Scientist: The target is a Paramecium protein-tyrosine-phosphatase: MSQTLDAFSRSIVLTTIPLEDLKFVYSVPQIVDPDPITCIVEPTHEEGGIYVGGYEGAKDVDMLKRLKIRAVLTASQETAVQYSDLVVQFHHVVEAHDKDDYNILQFADQTFDFIERHRKHTNILVHCFLGISRSPTIVVAYLMRKYNLNMEKALWKLKSKRRQVNPNTGFLKQLLNYEKLLQQSQQQQQQQQQQQQQQQQYQQSQAKPKSIFKMVRQQAIPQTQMLPQSRILPMDSRLIMQKQPSQFMQPTYYK

The starting minibinder is: SSKERMLAVAYRLAKLHAAEPDEDYIEAVAKSLEKYVKKKGFSQEEADEIVKAFRELLEEFRQ

Predicted starting complex, target first:
């Protein structure tokens, strides 16, 4: 019984599903919010944690202190809290609206930079009004870029911890498009690095053989001197990808 | 709408909710899946099959 279903289930996992089905999966069931603030990424010795919440969580200064959150990213102007610098040292506000046709990923680069900069020193809260659509979308985009995750893997990480997470359909479409953008940027980076390595090897192969006198030269190990700097090409720092690009190559589609 | 598409939905739901201990919650998910499958034009018998697959997958992921 389970063996037959296992084989069938693995084939189905690779099947792309339409955007409306993805929206259904992440909308079910309707959720009573048990937490005003949820930890999505645990703090480590090297980097601060990432928390998602709503306005009620963002207002709770005592909770922010307990969670050691000193940086806040507010994804809706109308929910911006006035903080003492003694509590929240870094506060960034983007005016995002929870509408299908609103371009929320216009903020992807600036929100990525804010989170990356301040995670070096503190835990981060990313919030909107309810912590359901806008702030989760921003964090999903961050996780996709930072950890080389496809949209479904990044969204699952949030939904598994904060059950009420439910980005609107337009935001899901934008995240699927963002996945393609990150994949394209990664492919261009790899092609440029390969072209530089081929050009470097070609130029070295065109060098005249060293004289016999130079052949006695001590064993300078040639490996590192042959490498073009892997960072010669300007990677847009907003689109820097981690190693493991193949993990992003799940089929996706959207309407 | 193919039956395989609805099985892909059931798989994702089972994976997403495998850690949930509340069986009333799981029943709500199963009922929502049943309604969704029927909304997509499947018979009650086909919806029952998809929900059964969801529950079997859920038990697999819980182990």
């Amino acid at each position: 019984m389970s063996q037959t279903l296992d084989a069938f289930s693995r084939s189905i996992v690779l099947t792309t599903i339409p955007l409306e089905d993805l929206k259904f999966v992440y909308s079910v069931p309707q959720i009573v919010d048990p937490d005003p603030i949820t930890c999505i990424v645990e703090p480590t010795h090297e980097e601060g944690g990432i928390y998602v919440g709503g306005y009620e969580g963002a207002k709770d200064v005592d909770m922010l202190k307990r969670l050691k959150i000193r940086a806040v990213l507010t994804a809706s102007q109308e929910t911006a809290v006035q903080y003492s610098d003694l509590v929240v040292q870094f506060h960034h506000v983007v005016e995002a609206h929870d509408k299908d046709d609103y371009n929320i990923l216009q903020f992807a680069d600036q929100t990525f930079d804010f989170i990356e900069r301040h995670r070096k020193h503190t835990n981060i809260l990313v919030h909107c009004f309810l912590g359901i659509s806008r702030s989760p979308t921003i964090v999903v985009a961050y996780l996709m870029r930072k950890y080389n995750l496809n949209m479904e893997k990044a969204l699952w990480k949030l939904k598994s911890k904060r059950r009420q997470v439910n980005p609107n359909t337009g935001f899901l479409k934008q995240l699927l498009n963002y996945e393609k953008l990150l994949q394209q940027s990664q492919q261009q980076q790899q092609q440029q690095q390969q072209q530089q390595q081929q050009q470097q090897q070609y130029q070295q192969s065109q060098a005249k053989p060293k004289s016999i006198f130079k052949m006695v030269r001590q064993q300078a190990i040639p490996q590192t001197q042959m490498l073009p700097q892997s960072r010669i090409l300007p990677m847009d720092s907003r689109l820097i990808m981690q190693k493991q690009p193949s993990q992003f190559m799940q089929p996706t589609y959207y309407k | 709408s193919s039956k395989e598409r609805m099985l892909a939905v059931a798989y994702r739901l089972a994976k997403l909710h495998a850690a949930e201990p509340d069986e009333d919650y799981i029943e709500a998910v199963a009922k929502s899946l049943e309604k969704y499958v029927k909304k997509k034009g499947f018979s009650q018998e086909e919806a029952d099959e998809i929900v059964k697959a969801f529950r079997e997958l859920l038990e697999e992921f819980r182990q």

Colleague: Every structure and binding outcome here comes from prediction, not measurement.

Scientist: What does p.Arg12Thr/p.His17Val/p.Tyr36Arg do to the binder?

Colleague: Arg12 forms a salt bridge with target Glu152, and the three original residues hydrogen-bond to the target backbone at Thr15, Val28 and Glu20, respectively. Predicted binding is greatly reduced. No reliable pose emerges; losing those bonds may be why.

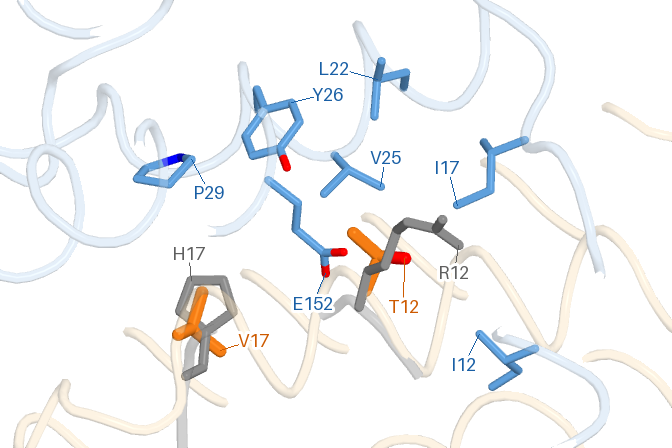
Substitutions p.Arg12Thr/p.His17Val, old side chains gray and new orange, with target Ile17, Val25 and Glu152 in blue. Each close-up shows one of several predicted models, with close polar atoms joined by dashes; the text goes by what most predictions agree on, which may be fewer bonds.

Scientist: And p.Tyr11Trp/p.Arg12Asn, again from the start?

Colleague: Tyr11 rests on target Ile12 and Val13, Arg12 on target Ile17 and Val25. Predicted binding is reduced, and the pose is uncertain. Short, neutral asparagine probably cannot replace arginine's reach and charge.

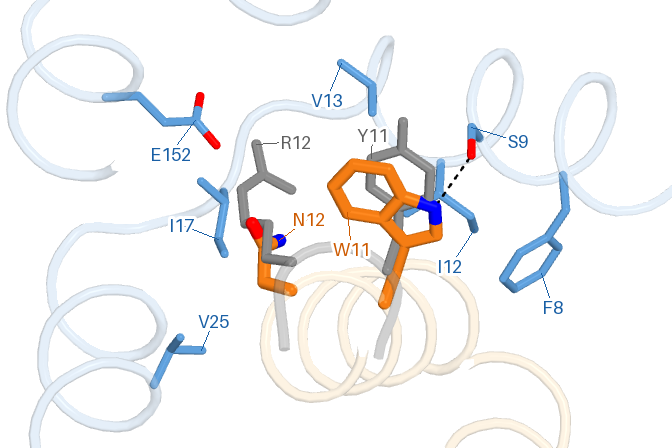
Substitutions p.Tyr11Trp/p.Arg12Asn with target Ile12, Val13 and Glu152.

Scientist: What about p.Met6Leu/p.Glu56Asp?

Colleague: Met6 grazes target Asp21, and Glu56 lies against target Leu5. This trial leaves predicted binding essentially unchanged and is not kept. Neither replacement holds a steady contact, suggesting both positions are peripheral.

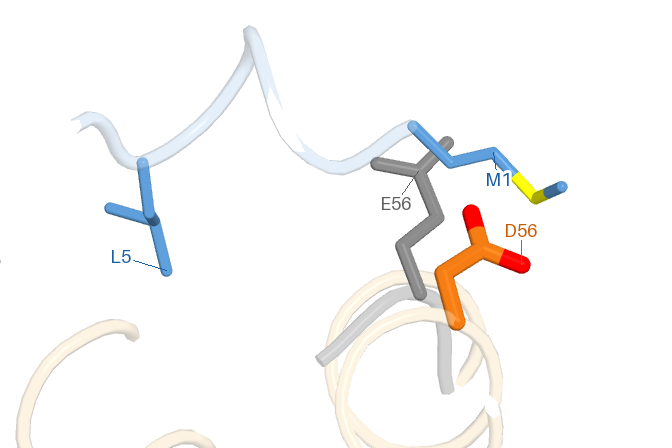
Substitution p.Glu56Asp with target Met1 and Leu5.

Scientist: How does p.Arg12His/p.Leu57Ser fare?

Colleague: Arg12 reaches target Thr15 and Glu152, while Leu57, on helix 3, meets target Leu5. Predicted binding is reduced, with no dependable pose. Each Arg12 replacement accompanies a loss, which suggests arginine matters, although none is tested alone.

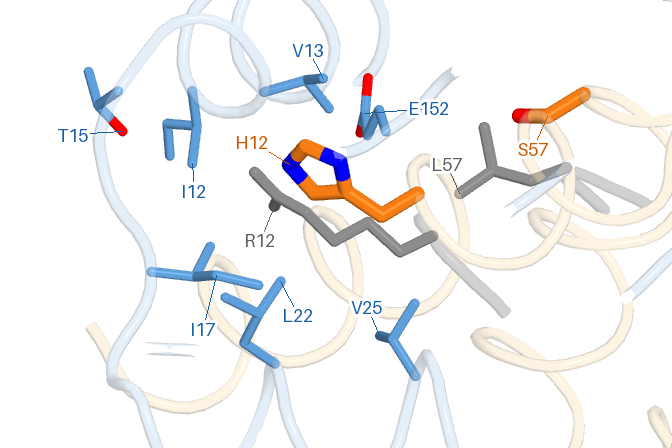
Substitutions p.Arg12His/p.Leu57Ser with target Thr15, Ile17 and Glu152.

Scientist: What happens with p.Arg5Gln/p.Tyr11Trp/p.Lys15Met, all on helix 1?

Colleague: Arg5 pairs with target Glu20 and Asp21, Tyr11 covers target Ile12 and Val13, and Lys15 brushes target Trp156. Predicted binding is improved, and this becomes the working design. In a shifted pose, Trp11 adds target Leu172, Met15 meets target Leu155 and Asn166, and Gln5 retains only target Pro18. Arg12 trades its salt bridge for a hydrogen bond to target Tyr26. Added nonpolar packing plausibly outweighs the lost charge pairs.

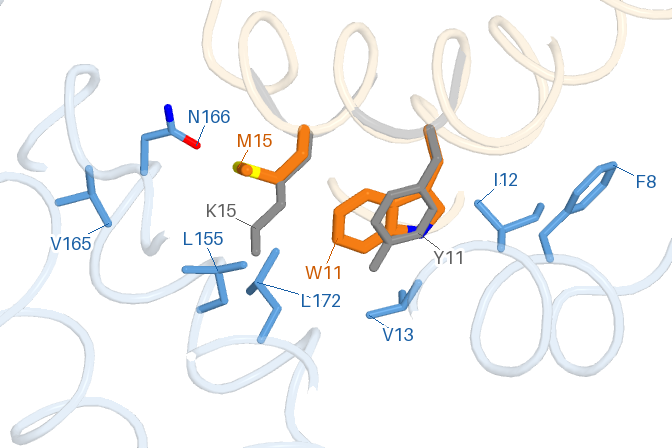
Substitutions p.Tyr11Trp/p.Lys15Met with target Ile12, Leu155 and Leu172, the old binder overlaid on the new pose.

Scientist: From there, p.Leu7Ile/p.Leu13Ser/p.Glu56Ile/p.Glu60Met?

Colleague: Leu7 touches target Phe8 and Ile12, Leu13 nestles against target Phe24, Val25 and Val28, and the glutamates meet target Met1 and Leu5. Predicted binding is sharply reduced, leaving the placement unresolved. Small, polar serine seems ill suited to that hydrophobic patch, though the other substitutions may contribute.

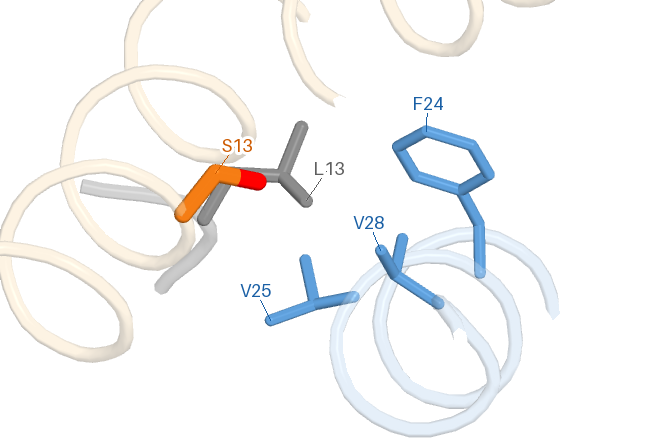
Substitution p.Leu13Ser with target Phe24, Val25 and Val28.

Scientist: And p.Ala8Phe/p.His17Thr?

Colleague: Ala8 sits against target Thr15 and Ile17, His17 against target Val28 and Gln30. The pair improves predicted binding and is carried forward. Binder Phe8 spans target Ile12, Ile17, Leu22 and Thr169, whereas Thr17 hardly reaches target Val28. The ring probably fills a largely nonpolar hollow that alanine leaves open, but its effect is not isolated.

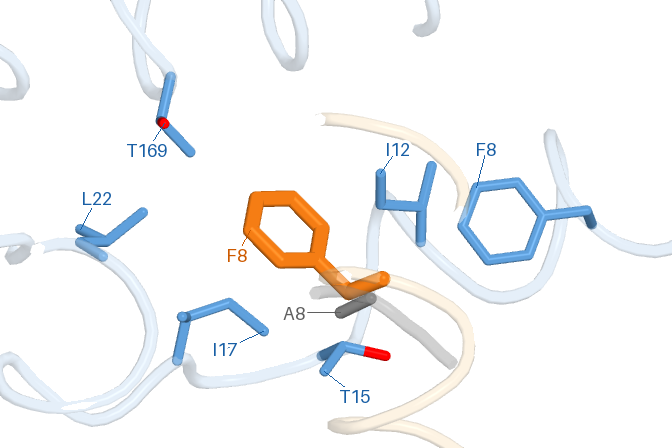
Substitution p.Ala8Phe with target Ile12, Ile17, Leu22 and Thr169.

Scientist: What does p.Ala18Ser/p.Asp24Gly do?

Colleague: Ala18 leans on target Trp156; Asp24, on helix 2, has no lasting target contact. There is a large reduction in predicted binding and no trustworthy pose. A hydroxyl may sit poorly against the target's ring, or glycine may loosen the helix in this design.

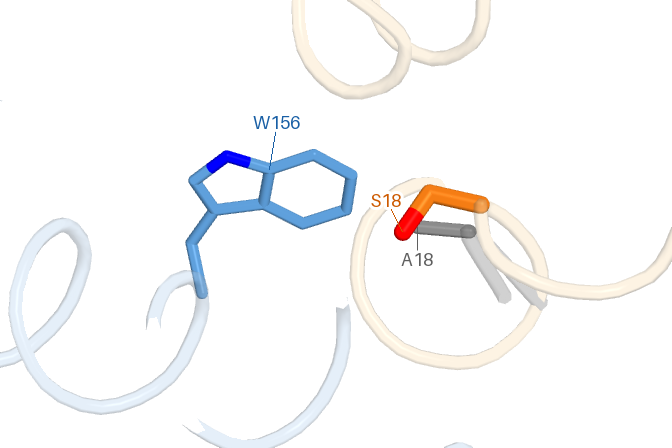
Substitution p.Ala18Ser with target Trp156.

Scientist: What about p.Phe8Gly/p.Trp11Gln?

Colleague: Binder Phe8 occupies the hollow by target Ile17, and Trp11 contacts target Phe8, Ile12, Met151, Leu172 and Leu176. Predicted binding is greatly reduced. The binder shifts, with Gly8 skimming target Thr15 and Ile17 and Gln11 resting on target Leu14. Removing both rings likely strips away much of the buried surface.

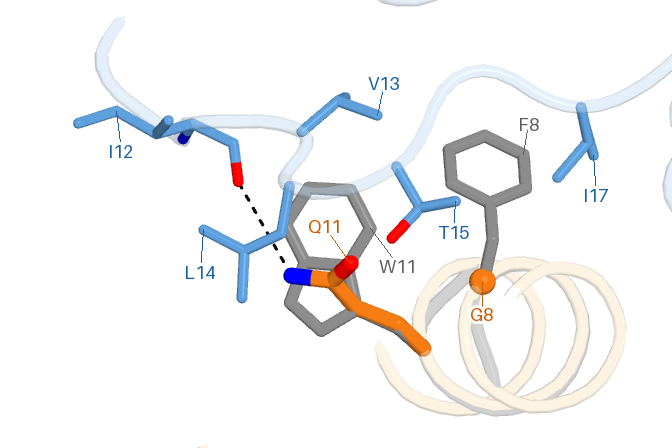
Substitutions p.Phe8Gly/p.Trp11Gln with target Leu14, Thr15 and Ile17, the old binder overlaid on the new pose.

Scientist: And p.Phe8Ala/p.Trp11Tyr/p.Tyr36Gln?

Colleague: Those same rings share target Ile12, while Tyr36 lies on target Phe24 and hydrogen-bonds to target Asp21 and the Glu20 backbone. Again predicted binding is much reduced, and the new contacts are uncertain. All three side chains shrink, so lost packing is a reasonable explanation.

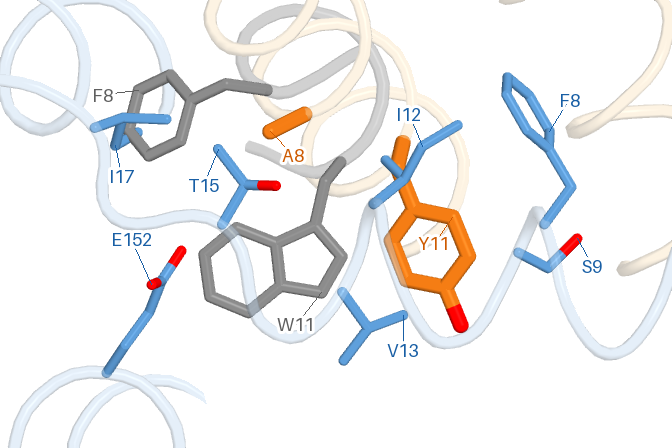
Substitutions p.Phe8Ala/p.Trp11Tyr with target Phe8, Ile12 and Ile17.

Scientist: How about p.Gln5Tyr/p.Met6Lys/p.Phe61Ile?

Colleague: Gln5 bonds to the backbone of target Thr16, Met6 grazes target Asp21, and Phe61 lies against target Glu152. Predicted binding is strongly reduced. Yet Tyr5 adds target Val13 and Ile17, Lys6 forms a salt bridge with target Asp21, and Ile61 meets target Trp156. Binder Phe8 and Trp11 both lose target Ile12, which may cost more than these additions supply.

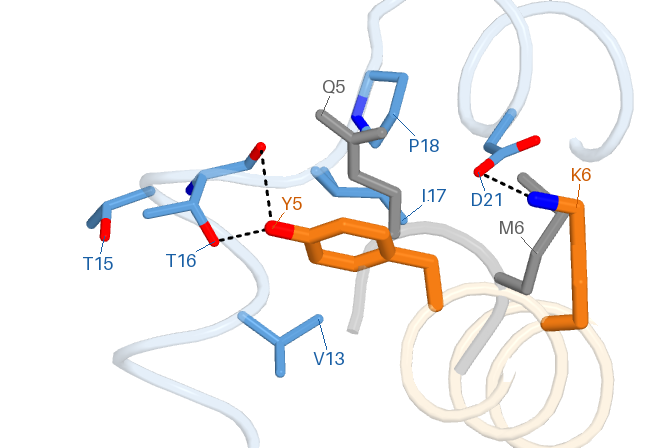
Substitutions p.Gln5Tyr/p.Met6Lys with target Thr16, Pro18 and Asp21.

Scientist: What comes of p.Leu16Met/p.Asp24Gly/p.Ser32Met/p.Leu57Phe?

Colleague: Leu16 touches target Gln30 and Asn166, Ser32 target Phe24, and Leu57 target Leu5; Asp24 has no steady partner. With predicted binding improved, all four enter the working design. Met16 lies against target Val25 and Gln30, Met32 adds target Val28, and Phe57 meets target Phe8. Together they probably extend hydrophobic coverage. Gly24 makes no steady contact, and its tolerance here points tentatively to Ser18 in the earlier loss.

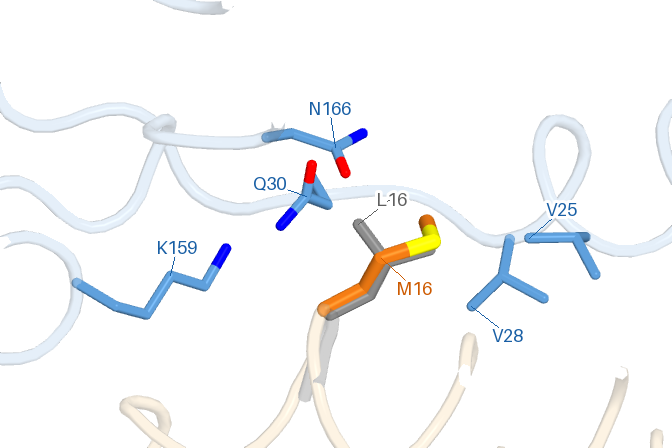
Substitution p.Leu16Met with target Val25, Gln30 and Lys159.

Scientist: And p.Phe8Ala/p.Met15Lys/p.Met32Ser/p.Phe57Leu?

Colleague: On the target, these residues respectively contact the Ile17 hollow, Leu155 and Leu172, Phe24 and Val28, and Phe8. Restoring the starting residues greatly reduces predicted binding, and no clear pose remains. That supports the collective value of this packing without ranking the positions.

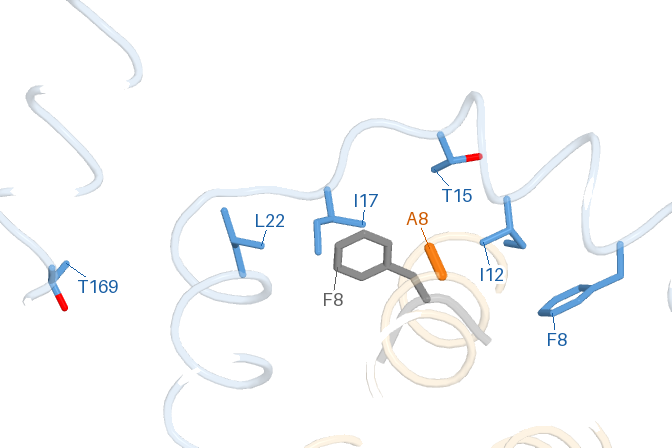
Substitution p.Phe8Ala with target Ile12, Ile17 and Thr169.

Scientist: What about p.Glu4Lys/p.Lys38Leu/p.Arg55Tyr?

Colleague: Glu4 just reaches target Thr15, and the others lack stable target contacts. Predicted binding is about the same, so the working design stands. Lys4 brushes target Phe8, Ser11 and Thr15, while Leu38 and Tyr55 remain unengaged. These positions appear too marginal to matter much.

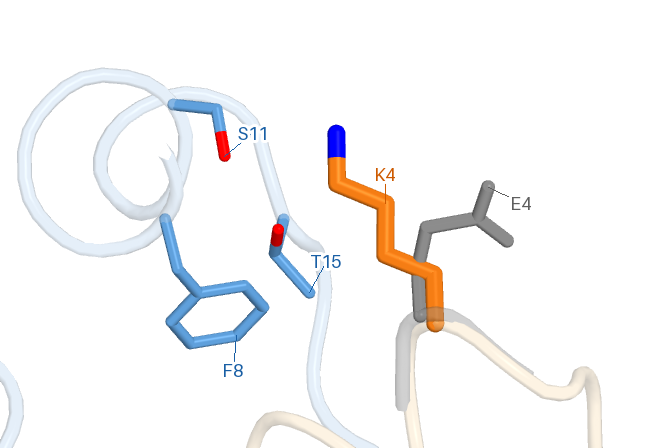
Substitution p.Glu4Lys with target Phe8, Ser11 and Thr15.

Scientist: How does p.Gln5Leu/p.Met16Arg/p.Glu56Asp/p.Phe57Val fare?

Colleague: Gln5 bonds to target Thr16, Met16 contacts target Val25 and Gln30, Glu56 grazes target Met1, and Phe57 meets target Phe8. The result is heavily reduced predicted binding. Arg16 gains hydrogen bonds to the target backbone at Val25, Tyr26 and Val28, but Leu5 loses glutamine's bond, Val57 meets target Leu5 instead, and Asp56 skims target Thr4. Burying arginine's charge and losing the aromatic contact could both be costly.

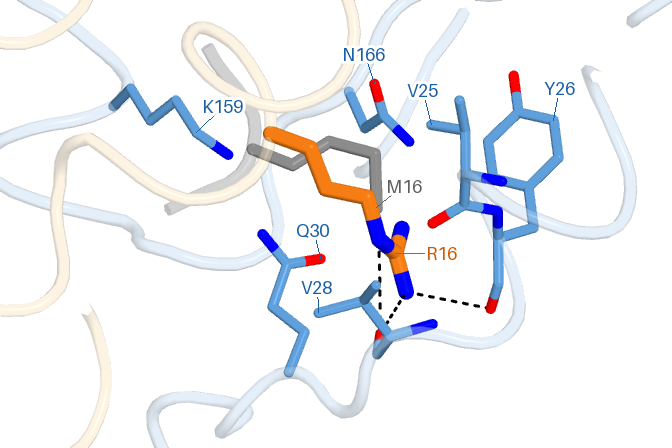
Substitution p.Met16Arg with target Val25, Tyr26 and Val28.

Scientist: And p.Glu4Lys/p.Ile50Val?

Colleague: Glu4 lightly touches target Thr15; Ile50 has no regular target partner. Predicted binding is effectively unchanged, and neither is kept. Lys4 bonds to the backbone of target Ser11, while Trp11 exchanges target Met151 and Glu152 for Ser9, so gains and losses may cancel.

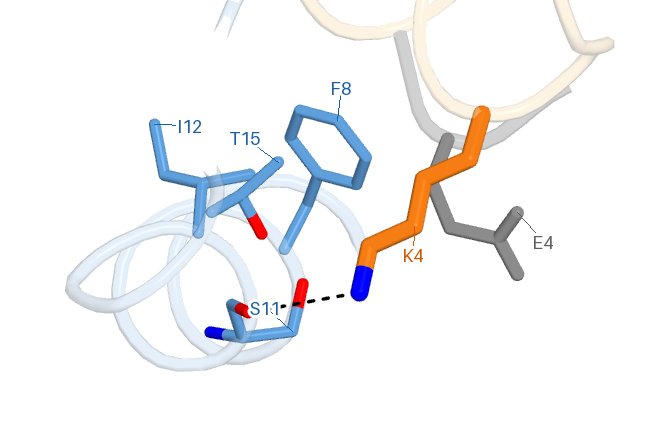
Substitution p.Glu4Lys with target Ser11, Ile12 and Thr15.

Scientist: Which design is best overall?

Colleague: The working design, with predicted binding greatly improved over the start. It combines p.Arg5Gln/p.Tyr11Trp/p.Lys15Met, p.Ala8Phe/p.His17Thr and p.Leu16Met/p.Asp24Gly/p.Ser32Met/p.Leu57Phe.

Its sequence is: SSKEQMLFVAWRLAMMTAAEPDEGYIEAVAKMLEKYVKKKGFSQEEADEIVKAFREFLEEFRQ

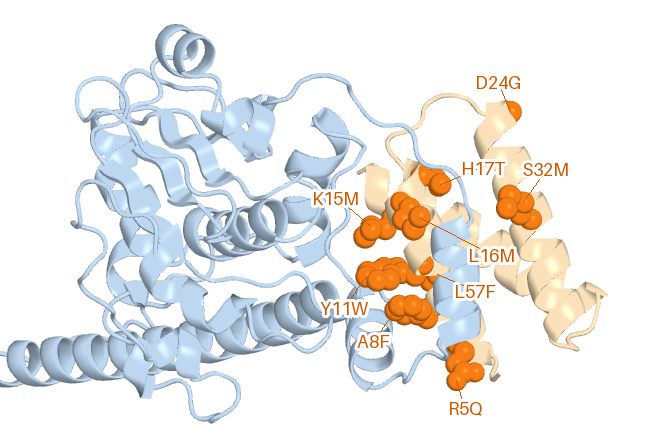
The final complex, target pale blue and binder pale orange, with side chains that differ from the start as orange spheres.

Scientist: So what does this target want from a binder?

Colleague: The predictions favor a broad hydrophobic face on helix 1: large aromatics at 8 and 11 around target Ile12, leucine at 13 against target Phe24, Val25 and Val28, flexible methionines at 15 and 16, and alanine at 18 beside target Trp156. Binder Met32 and Phe57 widen that face from the other helices.

They also favor keeping polar anchors: Arg12 bonding to target Tyr26 and Asn166, Gln5 to the backbone of target Thr16, and Tyr36 to target Asp21. They disfavor shortening Arg12, shrinking the aromatics, or putting polar or charged side chains on the hydrophobic face, even where new hydrogen bonds appear. Because every trial combines substitutions, each single-position preference remains an inference.